Side-chain swaps in a nanobody directed at a YdhG-like protein

An aspartate flanked by asparagine and isoleucine, in an acidic loop, marked the site studied on a YdhG-like domain-containing protein from Flavobacteriia. All structures and binding effects described here were computed rather than measured.

Target sequence: MANPKARNTVEYISFSPKWESHFNAIHKVLQNTELEETIKWGAPCYTFKGKNLIGMVGFKNHCAVWFHKGALLKDDNDILINAQPGKTQMLRQIRYTENETVDTQLLENYISETIENEKG

Starting nanobody sequence: QVQLVESGGGLVQAGGSLRLSCAASGIIFSEYNMAWYRQDPGKQRALVARIYRADYLYYDDSVKGRFTISRDNAKNTVHLQMNSLKPEDTAVYYCNALSRKYNLNYWGQGTQVTVSS

The two are predicted to dock like this:
Amino acid sequence: MANPKARNTVEYISFSPKWESHFNAIHKVLQNTELEETIKWGAPCYTFKGKNLIGMVGFKNHCAVWFHKGALLKDDNDILINAQPGKTQMLRQIRYTENETVDTQLLENYISETIENEKG
Amino acid sequence: QVQLVESGGGLVQAGGSLRLSCAASGIIFSEYNMAWYRQDPGKQRALVARIYRADYLYYDDSVKGRFTISRDNAKNTVHLQMNSLKPEDTAVYYCNALSRKYNLNYWGQGTQVTVSS
């Protein structure tokens, strides 16, 4: 969930104990990138040259990595979800349930692609 | 009518091997991400391994190096080779077919795997 009290990603994760292991894995992948970390809309947001590119957020029954330009990803393995069909052309997400671990290699591949798309 | 039919479960001694098979009909098999899940009594189904339609592989950490998932798109089958089995691998194993493109999610009836110590 969005948390308006969180001032940084570590603090956000501490407020979300259900998703702590998921968020730690996601954050660790993102820390190894050139993206700048911030908080927007009460949740971690990672920017490239000031533009929002990736977010992560927890919900009751899942957590998600949001790709602000997810429609540009090839997604040959059909893992992206359009959670707001008809409302946005670009937003996509990877979802994780409580019983799934974060596949960091797959996540790295998607993150690297979306960063390269912004450079292109 | 979509059907996923598992086979290959059974009773095996610790250290042994089993090969689970899942035969799919009624879908365009190559368009689906195929997976094996397990279910322990009183728990939700948990992902064991997935082979994505473009052949990317996912394994739960508890089975890495022991289990191998594979698919045969010509025969519409997915397999789970289970080696070095442990008593904690005992569960009902379910075949799953998922398409985000078509918003479809199918399950088999499950096959029991029992590993004796």

Residues were numbered sequentially along each chain, without an antibody numbering scheme. In the starting model, the binder's CDR loops met the target's D76–I81 loop stretch, T101, D103 and the helical L106, while a framework residue reached target N99. Every swap was made in the binder, and each variant was compared with the parent sequence, meaning the best design up to that point.

1. Following N33E in CDR1, predicted binding was greatly reduced. Binder N33 had hydrogen-bonded to the backbone of target N77 and D78, whereas the variant could not be placed reliably on the target. Glutamate is longer, cannot donate hydrogen bonds when charged, and probably met repulsion from the acidic loop.

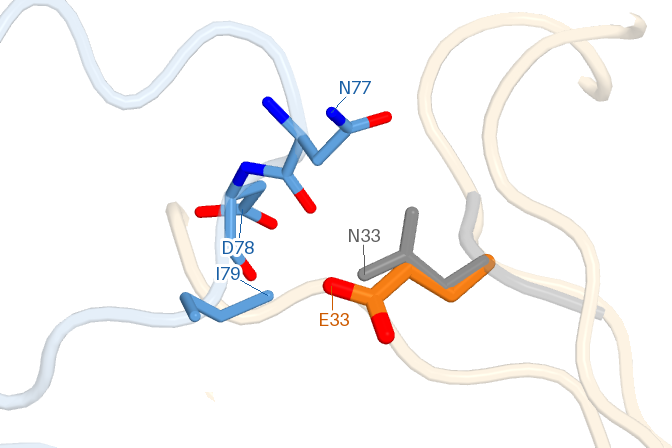
N33E laid onto the parent pose near target N77, D78 and I79, with the old side chain gray, the new one orange and target residues blue. Each close-up shows one of several predicted models, with close polar atoms joined by dashes; the discussion ignores those that don't recur across predictions.

2. R53H in CDR2 was a large predicted loss for binding. The arginine had hydrogen-bonded to the backbone of target D76 and lain against N77 and D78; with histidine, no dependable binding mode emerged. A shorter, mostly neutral ring presumably could not replace a long cation beside these aspartates.

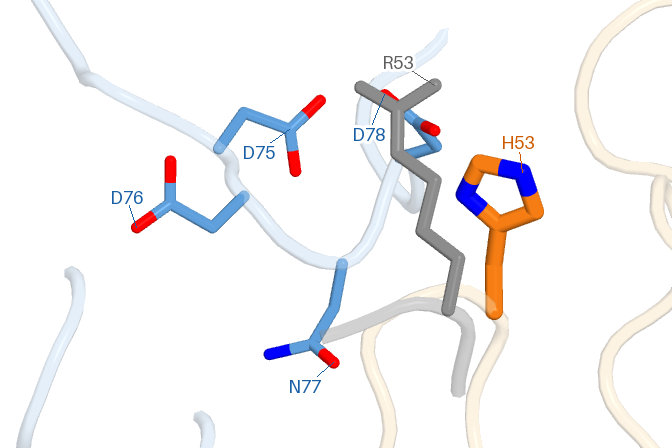
R53H beside target D75, D76, N77 and D78.

3. With N33S in CDR1 and S99G in CDR3, the binder was expected to bind far less avidly. Binder N33 had engaged the backbone of target N77 and D78, and S99 had only grazed D78. The variant's placement was uncertain. Serine may have been too short, or glycine may have loosened CDR3, but the effects could not be separated.

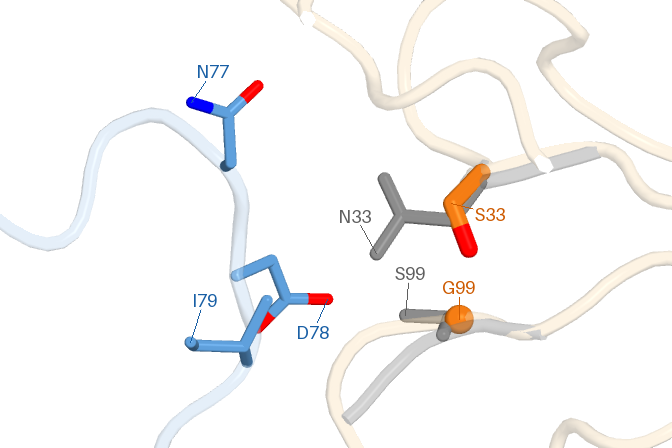
N33S and S99G laid onto the parent pose near target N77, D78 and I79.

4. If tested, Y56H in CDR2 would be expected to come out ahead of the parent sequence. Like tyrosine, histidine hydrogen-bonded to target D103 and packed against D103 and L106, but it gave up a hydrogen bond to the L106 backbone and added contact with Q105. Elsewhere, binder Y58 gained a hydrogen bond to the target T101 backbone, and binder Q44 lost its bond to target N99. The smaller polar ring may have fitted better against the helix. Y56H was carried forward.

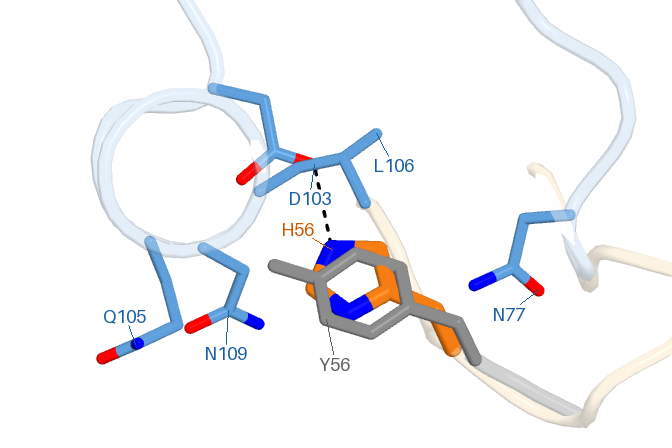
Y56H among target N77, D103, Q105, L106 and N109.

5. Versus the parent sequence, the CDR2 variant Y52L was predicted to be about an equally good binder. Tyrosine had rested on target N77, I79 and L106, and leucine kept N77 and L106 but not I79. The hydrogen bond from binder Q44 to target N99 returned, while that from binder Y58 to the T101 backbone disappeared. These changes may have offset one another, and the swap was not retained.

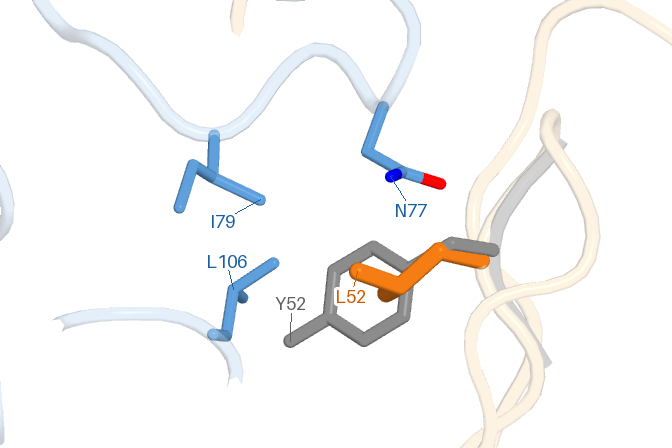
Y52L beside target N77, I79 and L106.

6. Following Y32F in CDR1, predicted binding was essentially unaltered. Neither ring made lasting contact with the target, so the hydroxyl group apparently contributed little. The parent sequence was kept.

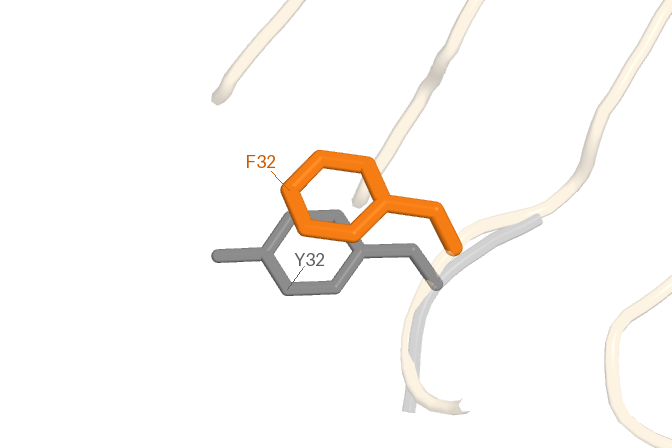
Y32F, with no target residue close enough to be drawn.

7. R53P in CDR2 together with K101D in CDR3 was a large loss for predicted binding. Binder R53 had contacted target D76 and D78, and the backbone of binder K101 had hydrogen-bonded to D78. No credible complex was obtained for the variant. Replacing positive charges with a rigid proline and an acid probably suited the acidic loop poorly, although neither swap was isolated.

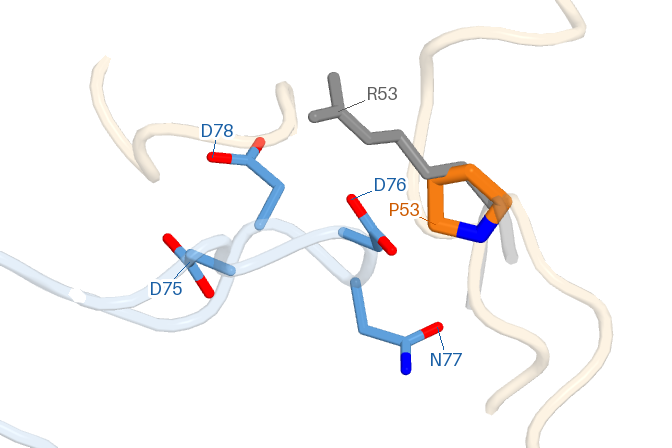
R53P laid onto the parent pose near target D75, D76, N77 and D78.

8. With Y52V and R53Y in CDR2, the binder was predicted to hold the target much less avidly. The original residues had together covered target D76 through I79 and L106, but the variant lacked a well-defined position. Valine's short reach, the loss of arginine, or both could have been responsible.

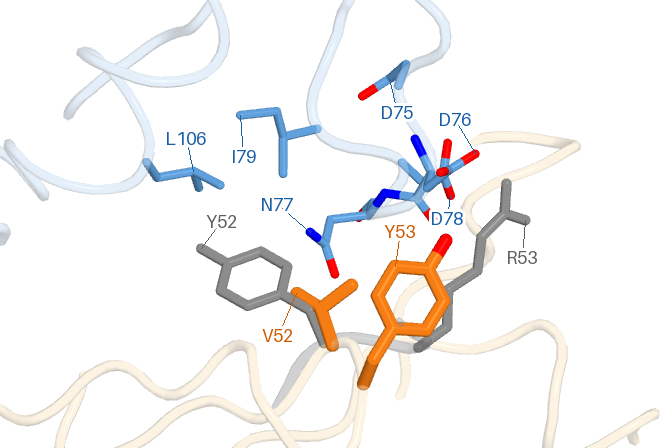
Y52V and R53Y laid onto the parent pose near target D75–I79 and L106.

9. If tested, Y52W should, by prediction, fall far behind the parent sequence. Tryptophan preserved packing on target N77 and I79 but lost L106, and a new hydrogen bond from binder R100 to the I79 backbone did not compensate. The indole may have been too bulky to sit between loop and helix.

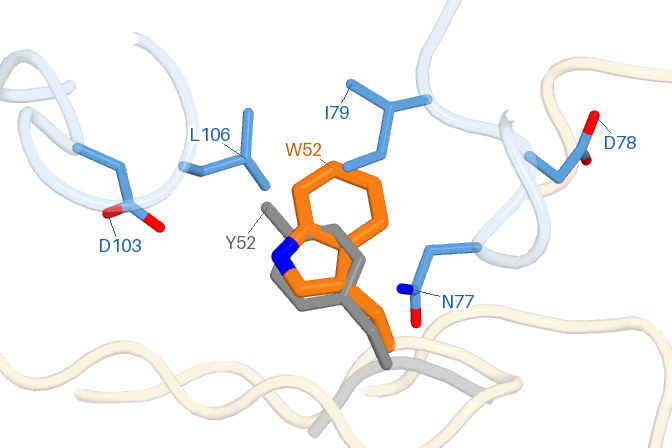
Y52W among target N77, D78, I79, D103 and L106.

10. Versus the parent sequence, which now carried H56, the R53H variant was predicted to be a much weaker binder. This time histidine kept the hydrogen bond to the target D76 backbone, but lost arginine's packing on D78. That bond alone was evidently insufficient, suggesting that length and charge also mattered.

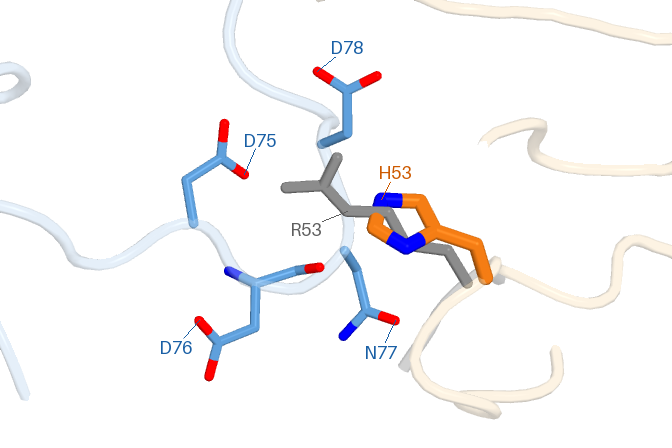
R53H beside target D75, D76, N77 and D78.

11. Following Y58H in CDR2 and R100V in CDR3, predicted binding was enhanced. Histidine preserved tyrosine's hydrogen bonding to the side chain and backbone of target T101 and its packing on D103. Valine preserved arginine's packing on target D78, I79 and I81, along with the backbone hydrogen bond to D78. In the binder's framework, Q44 regained its bond to target N99, and L47 formed a backbone-to-backbone hydrogen bond with the same residue. The smaller side chains may have let the framework settle closer, but neither could be credited alone. Both were carried forward.

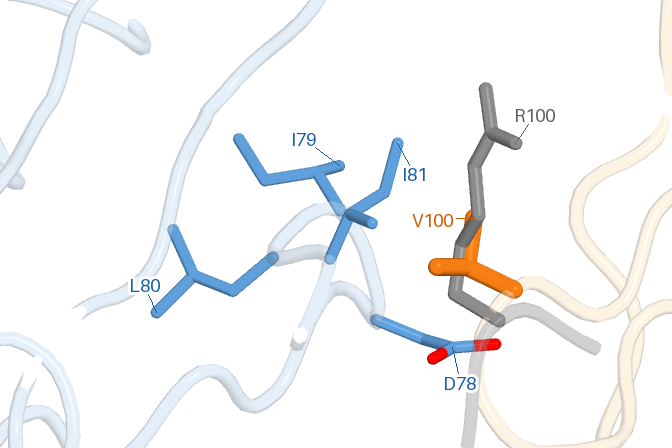
R100V beside target D78, I79, L80 and I81.

12. R53Y alone was a large predicted loss for binding. Arginine had bonded to the target D76 backbone and packed along N77 and D78, whereas the tyrosine variant yielded no trustworthy arrangement. As with histidine, a ring seemed a poor substitute for a flexible, positively charged chain.

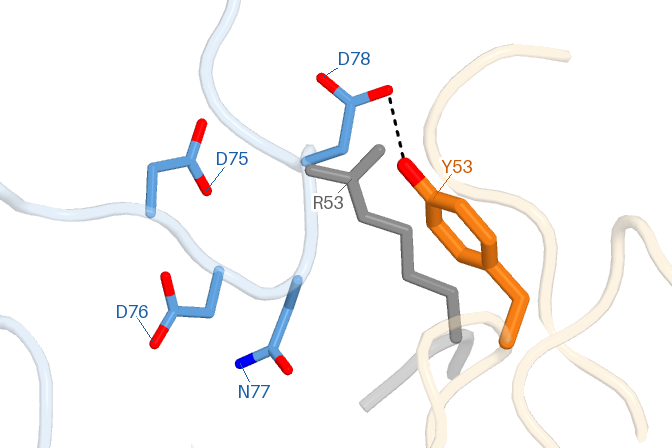
R53Y beside target D75, D76, N77 and D78.

13. With Y52L, now alongside H58 and V100, the binder was expected to bind more avidly. Leucine touched target N77, I79 and L106, just as tyrosine had, so the contacts did not explain the gain. Its retention of I79, missing in variant 5, suggested that its fit depended on the surrounding residues. Y52L was carried forward.

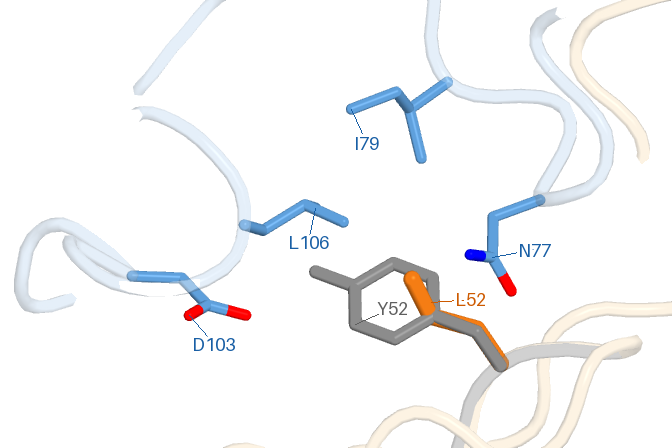
Y52L among target N77, I79, D103 and L106.

14. If tested, Y59F in CDR2 with K101Y in CDR3 would be expected to trail the parent sequence by a wide margin. Binder Y59 had only brushed target T101, and binder K101 had bonded to D78 through its backbone. The variant could not be positioned with confidence. Losing lysine's charge near the acidic loop was a possible cause, but Y59F could not be excluded.

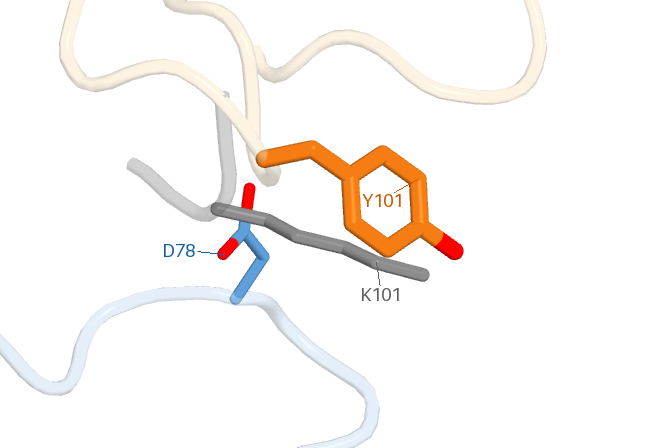
K101Y laid onto the parent pose near target D78.

15. Versus the parent sequence, the CDR3 variant S99N was predicted to be the weaker binder. Serine's faint contact with target D78 was not maintained by asparagine. Binder R53 gained a salt bridge to D78, but binder N33 lost its hydrogen bonds to the N77 and D78 backbone, and Q44 lost its bond to target N99. The larger side chain may have displaced the target loop from N33.

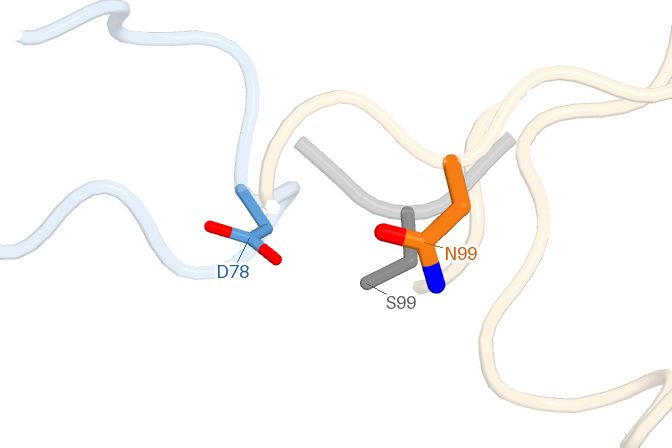
S99N beside target D78.

16. Following N33K, predicted binding was sharply reduced. Asparagine's hydrogen bonding to the backbone of target N77 and D78 gave way to a complex too uncertain to interpret. Since both charges fared badly here, the position probably called for the size and geometry of a short amide.

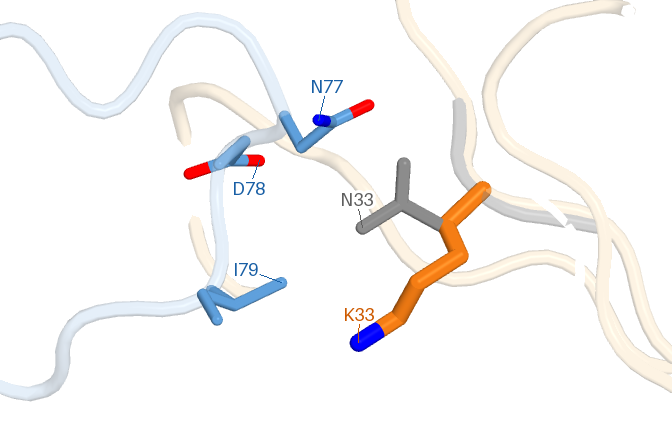
N33K laid onto the parent pose near target N77, D78 and I79.

The best design overall was variant 13, carrying Y52L, Y56H, Y58H and R100V. It was predicted to bind far better than the starting nanobody, and its confidently modelled interface also included a salt bridge between binder R50 and target E100.

Final nanobody sequence: QVQLVESGGGLVQAGGSLRLSCAASGIIFSEYNMAWYRQDPGKQRALVARILRADHLHYDDSVKGRFTISRDNAKNTVHLQMNSLKPEDTAVYYCNALSVKYNLNYWGQGTQVTVSS

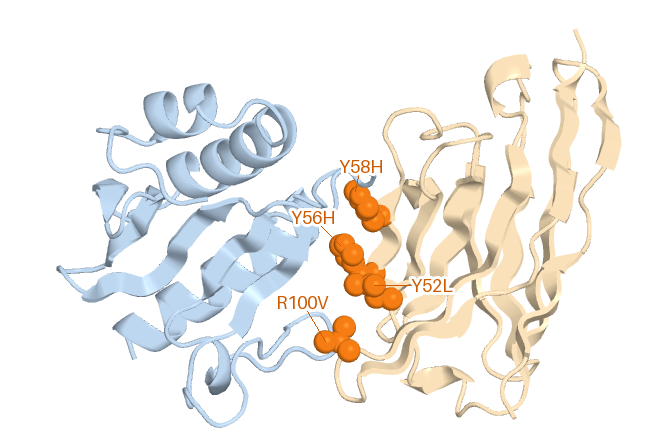
The final complex, with the target pale blue, the binder pale orange and side chains that differ from the start shown as orange spheres.

The predictions favored a binder that hydrogen-bonded to the backbone of the target's D76–D78 loop, using a short amide at binder position 33 and a long cation at 53. The binder's own backbone added bonds from position 54 to target N77 and from 100 and 101 to D78. Moderate-sized hydrophobic residues suited the nonpolar surface, with leucine at 52 against target I79 and L106, and valine at 100 against I79 and I81. Compact polar rings at 56 and 58 suited target D103 and T101, although H58 and V100 were assessed only together. The predictions argued against either charge at binder position 33, rings at 53, tryptophan at 52 and asparagine in place of S99. They also supported keeping binder K101, though only on the evidence of paired swaps.